Fitting a nanobody to a carboxypeptidase regulatory-like domain

How does a binder cover exposed hydrophobic side chains on β-strands while satisfying the polar and acidic groups around them? That is the problem posed by this site on a carboxypeptidase regulatory-like domain-containing protein from Thermaceae. All structures and binding outcomes here are computed predictions, not measurements.

Target sequence: MRPMQALLALGILLTLGACGGGGGGGFSGTVTAPAGATVQGTVVLACFYLAATDSCDQDKSKTTSINTSGRSGNFSIEGLAAGDYVIVAQNEAQGLIGIYLDSQGNPAIVKPPRSGINIQLVQP

Starting nanobody: QLQLVESGGGLVQAGGSLRLSCTASGSTNLMGWFRQGPGKEREFVAYILRIAGITYYADSVKGRFTISRDNAKNTLYLQMNSLKSEDTAVYYCAARGMPPNPYYVWGKGTRVTVSS

In silico complex, binder last:
């Protein structure tokens, strides 16, 4: 099982109706692919970050897909519960991954709403 | 300075299993396995992203190999099942800084030999 959704299902329980904090926020930004690659088919994950377990809350985390062609594409994820998030992008067909980083090169922990989330996909 | 030390290589019969370990001296965001077979270039095997647990596998190992991580021990694993002679290689653990630091830190490798 290779799709991004299948990876999120390993050891992960999806529940409907999880109680979150106040809502009404989102993330937006841009994903860029390396030379010779496309952003088409990239999935962006807003991971509700659980620092104690270094993992994502499956009920509060959301994804969106980038369907535009070319090396750059915009994304928007709305309706997020209040909390701390890490933003990840994966293009599984091309084996590319990216994470939104802070100025120190660590995964940025962000709260919605926030725009200008720019992620560079890289070959692992 | 991040250091990676692989272990678990050895001689195994075709169809058998082997588990590789890689202990890191510090935390990393993206880790993976590469391998280099006799007379071949180093090739990608699998990666795992620490935080979201996102994995990706080369087509040649999908369904047979499983990458995993124990964050408490800073240890990366590669479970290799249904081994084939084509899996014979030196296996390297690698860690990558994300942009602007897009380089790998490499272990010294552990040898896997699959006999018929």
């Amino acid at each position: 099982m290779r799709p991004m959704q299948a990876l999120l299902a390993l050891g992960i329980l999806l529940t409907l109706g999880a109680c979150g904090g106040g809502g009404g926020g989102g993330f937006s930004g841009t994903v860029t692919a390396p030379a010779g690659a496309t952003v088409q088919g990239t999935v962006v994950l807003a991971c509700f970050y659980l620092a104690a377990t270094d993992s994502c809350d499956q009920d509060k985390s959301k994804t969106t897909s980038i369907n535009t062609s070319g090396r750059s594409g915009n994304f928007s994820i709305e309706g997020l519960a209040a909390g701390d998030y890490v933003i990840v992008a994966q293009n599984e067909a091309q084996g590319l991954i990216g994470i939104y980083l802070d100025s120190q090169g660590n995964p940025a922990i962000v709260k919605p709403p926030r725009s200008g989330i720019n992620i560079q996909l890289v070959q692992p | 300075q991040l250091q990676l030390v692989e272990s678990g290589g050895g001689l195994v019969q075709a169809g058998g299993s082997l588990r590789l370990s890689c202990t890191a001296s510090g935390s990393t965001n993206l880790m993976g396995w590469f391998r280099q077979g006799p007379g071949k270039e180093r090739e990608f095997v699998a990666y795992i992203l620490r935080i979201a647990g996102i994995t990706y596998y080369a087509d040649s190992v999908k369904g047979r190999f499983t990458i995993s991580r124990d964050n408490a021990k800073n240890t990366l694993y590669l479970q290799m099942n249904s081994l084939k002679s084509e899996d014979t290689a030196v296996y390297y653990c690698a860690a990558r800084g994300m942009p602007p630091n897009p380089y790998y830190v490499w272990g010294k490798g552990t040898r896997v030999t699959v006999s018929s």

Numbering is sequential along each chain and follows no antibody scheme. Each design is made from, and compared with, the best so far, called the incumbent.

1. Is p.Ile54Met + p.Thr55Tyr expected to keep, gain or lose binding? It is likely to lose some. Binder Met54 retains isoleucine's contacts with target Val88, Gln90 and Ile97, trading Leu7 for Leu45, and binder Tyr55 preserves the backbone hydrogen bond to target Gln90. Such similar contacts do not explain the loss, and neither change can be blamed alone.

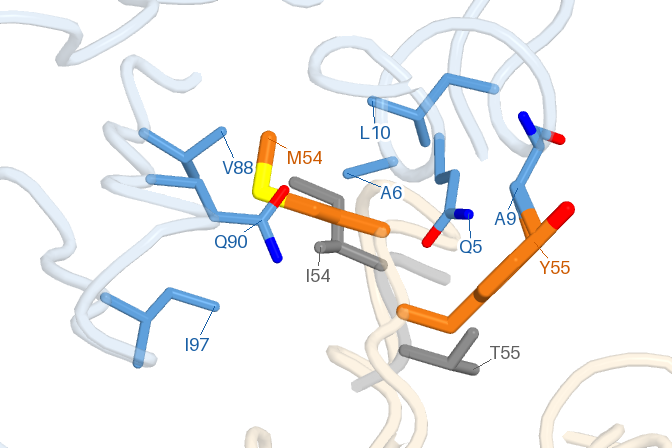
The p.Ile54Met + p.Thr55Tyr changes near target Val88, Gln90 and Ile97, with old side chains gray, new ones orange and target residues blue. These views use one predicted model apiece and draw its polar contacts as dashes; the discussion ignores those that don't recur across predictions.

2. Does p.Tyr103Val compromise binding? No, predicted binding is intact. Neither tyrosine nor valine at binder position 103 touches the target consistently, which probably makes the ring dispensable. The starting nanobody remains the incumbent.

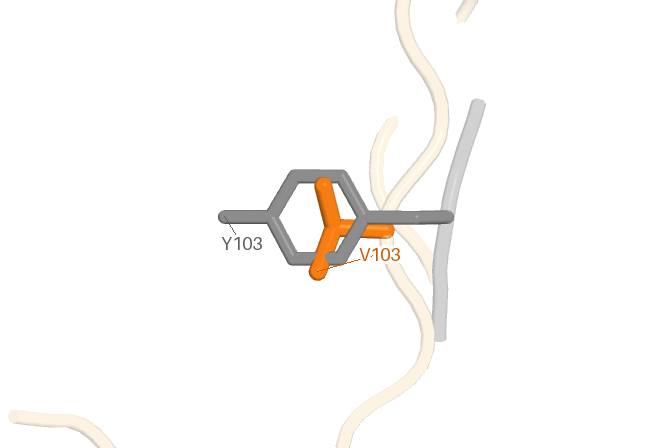
The p.Tyr103Val change, with no target residue close enough to draw.

3. Would you expect p.Leu49Asp + p.Ala52Tyr to destabilise the complex? Yes, it is likely destabilised severely. In the incumbent, Leu49 rests against target Val88 and Ile97, while binder Ala52 grazes target Leu45, Cys56 and Val88. The variant cannot be placed reliably, so its contacts are unknown. Burying a carboxylate against hydrophobic strands and crowding in a ring are both plausible causes.

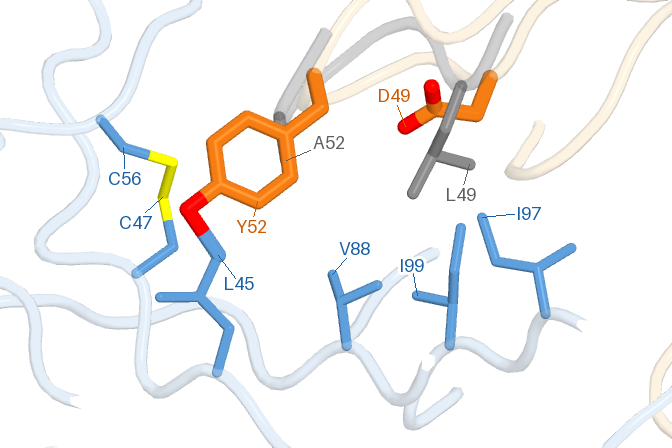
The p.Leu49Asp + p.Ala52Tyr changes, with target Leu45, Cys56, Val88 and Ile97.

4. What is the verdict on p.Arg50Asn + p.Ile51Trp? Detrimental, by prediction. Binder Asn50 gives up arginine's salt bridge to target Asp54 and finds no lasting partner. Binder Trp51 leaves target Tyr49 but adds Asp54, Val88, Ile99 and a backbone hydrogen bond with Cys56. The lost charge pairing or the added bulk could be responsible.

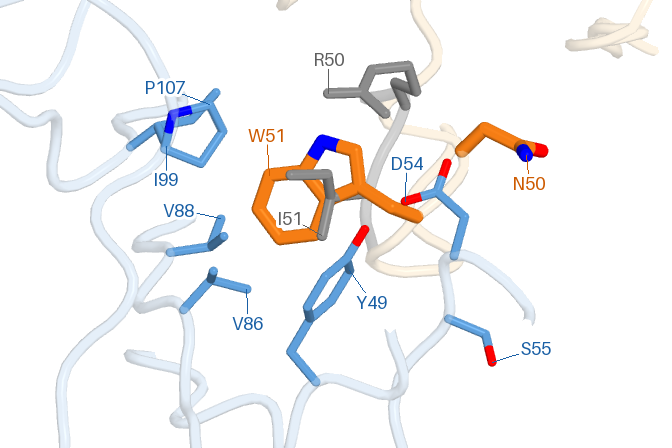
The p.Arg50Asn + p.Ile51Trp changes, with target Tyr49, Asp54, Val86 and Pro107.

5. Is p.Ala52Tyr alone an upgrade or a downgrade? A large predicted downgrade. Binder Tyr52 presses against target Leu45 and Cys56, which alanine only brushes, so the extra contact may reflect crowding. This change could account for the loss in design 3, leaving the cost of p.Leu49Asp unresolved.

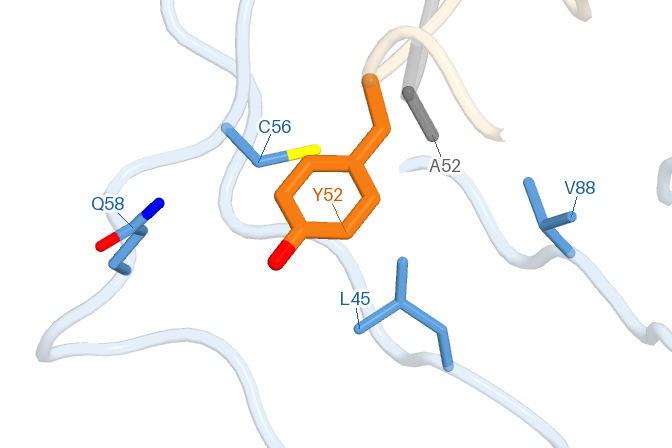
The p.Ala52Tyr change, with target Leu45, Cys56 and Val88.

6. Should p.Ile54Val keep, gain or lose binding? It is likely to keep it. Binder Ile54 touches target Leu7, Val88, Gln90 and Ile97, whereas valine reaches only Ile97. A smaller β-branched hydrophobic residue apparently suffices, though the incumbent stays.

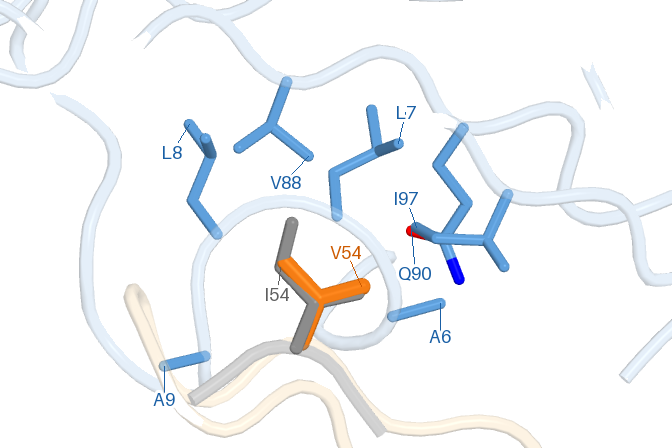
The p.Ile54Val change, with target Leu7, Val88, Gln90 and Ile97.

7. Does p.Ile54His compromise binding? Yes, modelled binding suffers. Binder His54 still meets target Val88, Gln90 and Ile97 and swaps Leu7 for Leu45, but binder Tyr47 loses its hydrogen bond to target Gln90. Taken with the valine and methionine designs, this suggests that a compact, nonpolar side chain suits these strands.

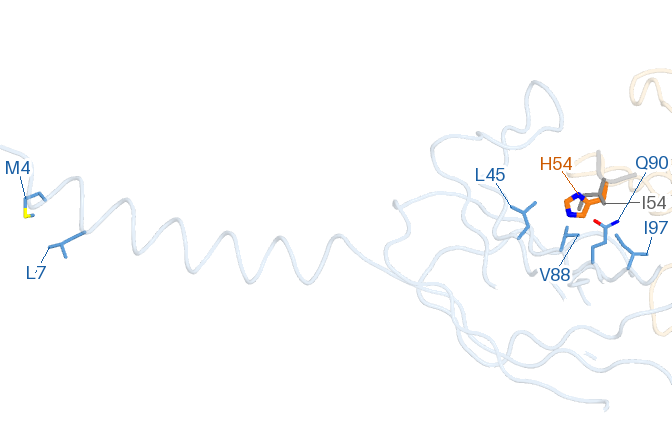
The p.Ile54His change, with target Leu45, Val88, Gln90 and Ile97.

8. Would you expect p.Pro99Gly to destabilise the complex? No, it is likely stabilised, and this design becomes the incumbent. Binder Pro99 lies against target Gln120 and Val122, while glycine merely skims Leu101 and Val122. Binder Asn71 also loses its hydrogen bond to target Asp54. The contacts do not explain the gain, but removing proline's backbone constraint may let the loop settle more comfortably.

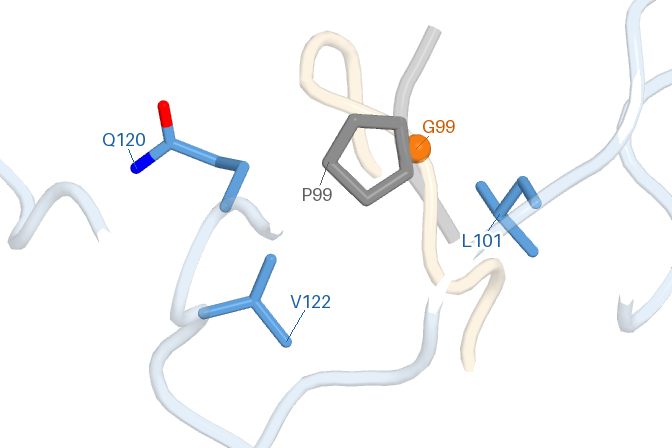
The p.Pro99Gly change, with target Leu101, Gln120 and Val122.

9. What is the verdict on p.Asn29Asp + p.Gly99Arg? It is predicted to be beneficial, and both changes carry forward. Binder Asp29 touches target Pro107 as asparagine does. Binder Arg99 reaches a target loop, hydrogen-bonding to the Gln104 backbone and lying against Gly105. Binder Ala52 gains a backbone hydrogen bond with target Asp54, and binder Pro100 meets target Gln120, although binder Met98 leaves target Val122. Arginine's long reach is an attractive explanation, but its effect is not isolated.

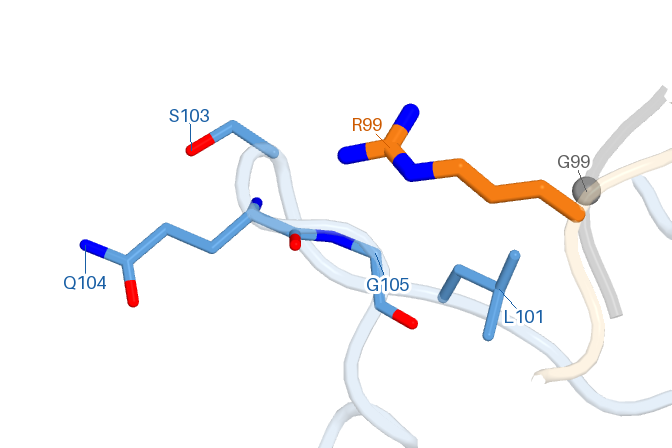
The p.Gly99Arg change, with target Leu101, Gln104 and Gly105.

10. Is p.Thr28Ser an upgrade or a downgrade? A computed upgrade, giving a new incumbent. Binder residue 28 has no persistent target contact with or without threonine's methyl group, and elsewhere binder Ile54 loses touch with target Ile97. Nothing in these contacts accounts for the improvement.

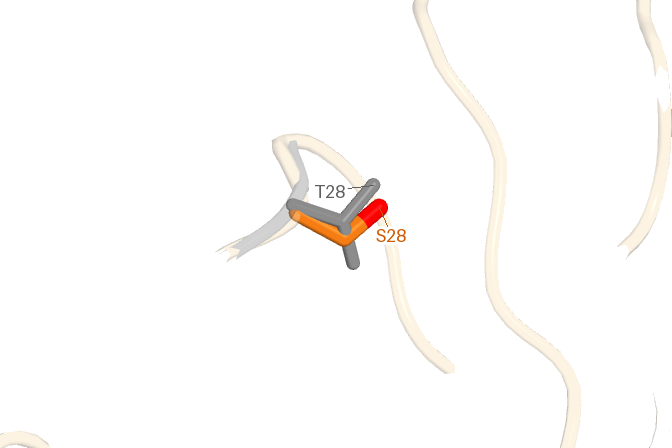
The p.Thr28Ser change, with no target residue near enough to show.

11. Is p.Tyr47Ile expected to keep, gain or lose binding? It is likely to lose a great deal. Binder Ile47 still touches target Ile97 and Pro124 but has no hydroxyl to hydrogen-bond with Gln90. Binder Arg50 also loses its salt bridge to target Asp54, and binder Leu30 parts from target Pro124. Hydrophobic contact alone seems insufficient here, perhaps because tyrosine helps align the wider interface.

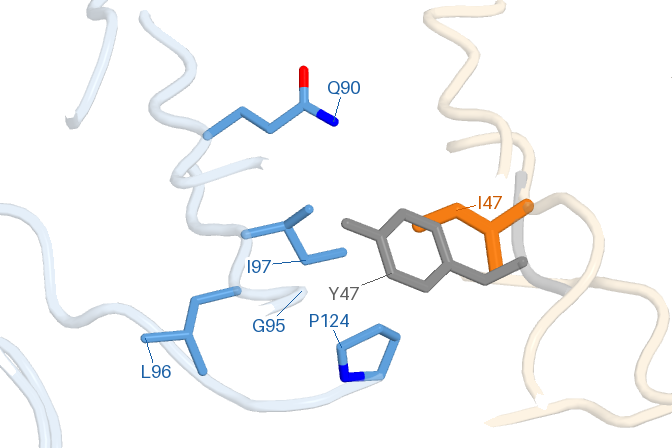
The p.Tyr47Ile change, with target Gln90, Ile97 and Pro124.

12. Does p.Ile51Val compromise binding? No, binding is expected to hold, and the incumbent stays. Binder Val51 keeps target Tyr49 and Val86 while exchanging Pro107 for Ile99. This hydrophobic patch appears to accept either β-branched residue.

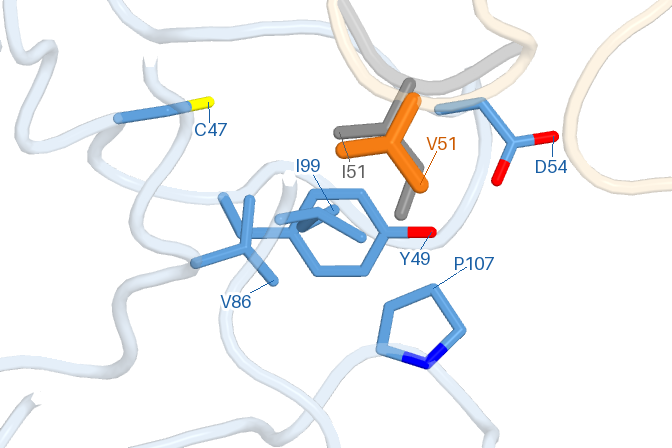
The p.Ile51Val change, with target Tyr49, Val86, Ile99 and Pro107.

13. Would you expect p.Ile54Val + p.Tyr56Val to destabilise the complex? Yes, the predicted loss is large. Binder Val54 leaves target Val88 and binder Val56 leaves target Glu92, both now touching target Ile97. The hydrogen bond from binder Tyr47 to target Gln90 disappears too. Since design 6 tolerates p.Ile54Val, suspicion falls on removing the Tyr56 ring from the binder, although that earlier comparison uses a different incumbent.

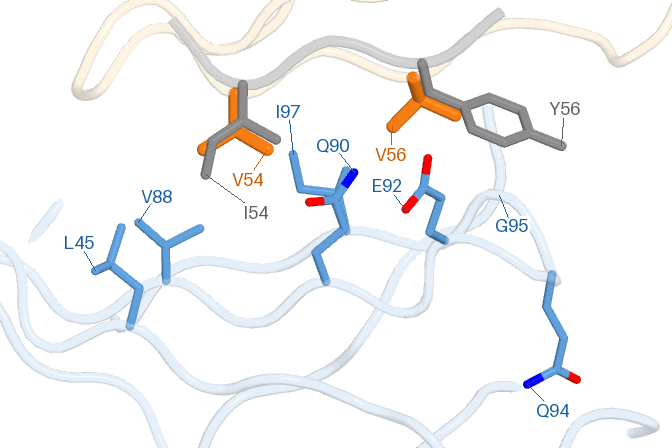
The p.Ile54Val + p.Tyr56Val changes, with target Val88, Gln90, Glu92, Gly95 and Ile97.

14. What is the verdict on p.Asn101Asp? Neutral in the prediction, so the incumbent stands. Neither residue at binder position 101 engages the target steadily, so the new negative charge probably has little to attract or repel.

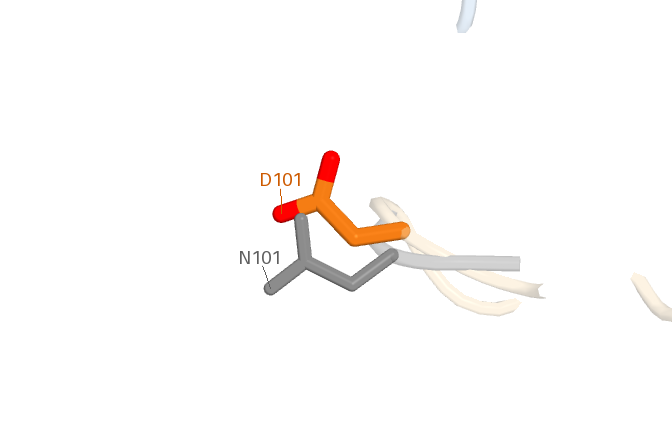
The p.Asn101Asp change, with no target residue within drawing range.

15. Is p.Tyr47Ile + p.Arg99His an upgrade or a downgrade? A steep predicted downgrade. Binder Ile47 again lacks the hydrogen bond to target Gln90. Binder His99 stays against target Gly105 but loses arginine's bond to the Gln104 backbone. Because p.Tyr47Ile is so costly by itself, histidine's share cannot be judged.

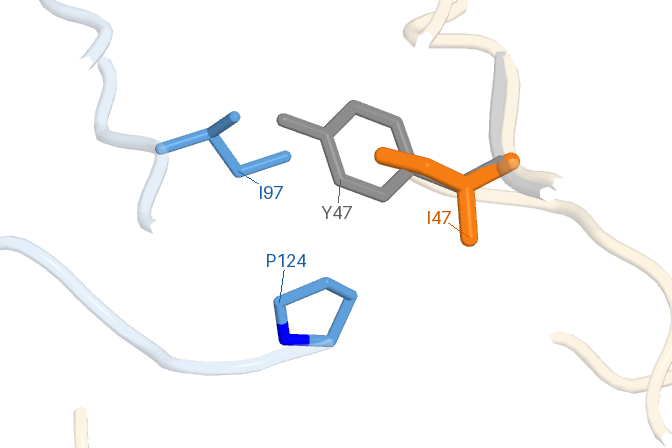
The p.Tyr47Ile change beside target Ile97 and Pro124, with the old binder overlaid on the new pose.

16. Should p.Ile51Leu keep, gain or lose binding? It is likely to lose some. Binder Leu51 retains target Tyr49 and Pro107 and adds Asp54 and Ile99, but loses Val86. Binder Arg50 no longer nestles against target Asp54, nor binder Met98 against target Leu101. Isoleucine and valine both reach target Val86, suggesting that where the side chain branches matters.

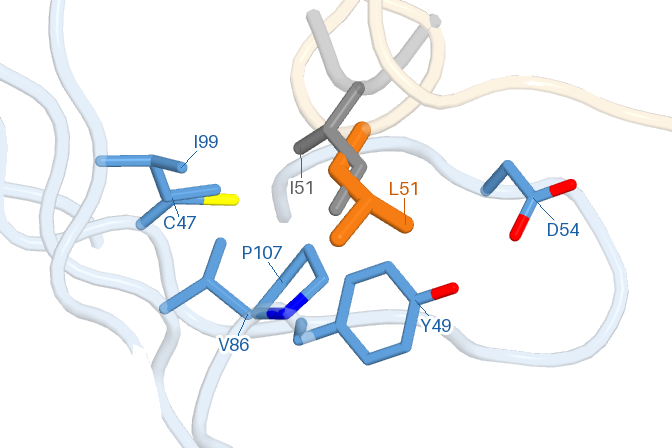
The p.Ile51Leu change, with target Tyr49, Asp54, Val86 and Pro107.

The best overall is design 10, which differs from the start by p.Thr28Ser + p.Asn29Asp + p.Pro99Arg. It is predicted to bind far better than the starting nanobody, with a confidently modelled interface.

Final nanobody: QLQLVESGGGLVQAGGSLRLSCTASGSSDLMGWFRQGPGKEREFVAYILRIAGITYYADSVKGRFTISRDNAKNTLYLQMNSLKSEDTAVYYCAARGMRPNPYYVWGKGTRVTVSS

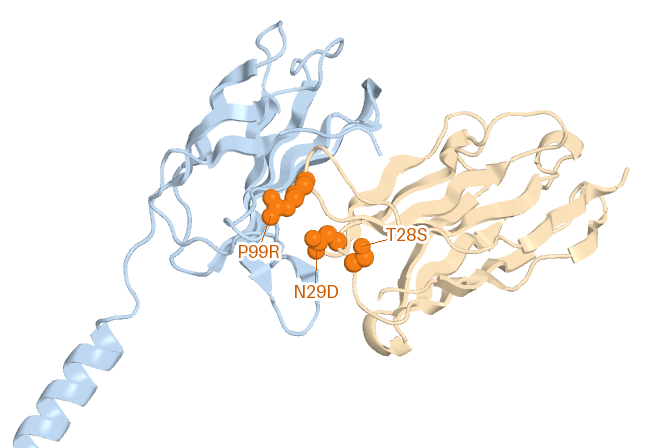
The whole final complex, with the target pale blue, the binder pale orange and side chains that differ from the start as orange spheres.

What, then, does this target want? The predictions favor hydrophobic cover for its strands, supplied by binder Leu30, Leu49 and Met98 around target Ile97, with β-branched isoleucine or valine at binder positions 51 and 54. They also favor keeping the polar anchors, with binder Tyr47 hydrogen-bonded to target Gln90 and, less certainly, binder Arg50 paired with target Asp54. Binder position 52 does best staying small, and position 56 probably needs its ring against target Glu92. At binder position 99, glycine improves on proline, and arginine, which reaches the target's loop backbone, does better still when accompanied by binder Asp29. Binder Ser28 helps for reasons that remain unclear.

The predictions argue against isoleucine at binder position 47, leucine at 51, tyrosine at 52 and histidine at 54, even though each still touches the target.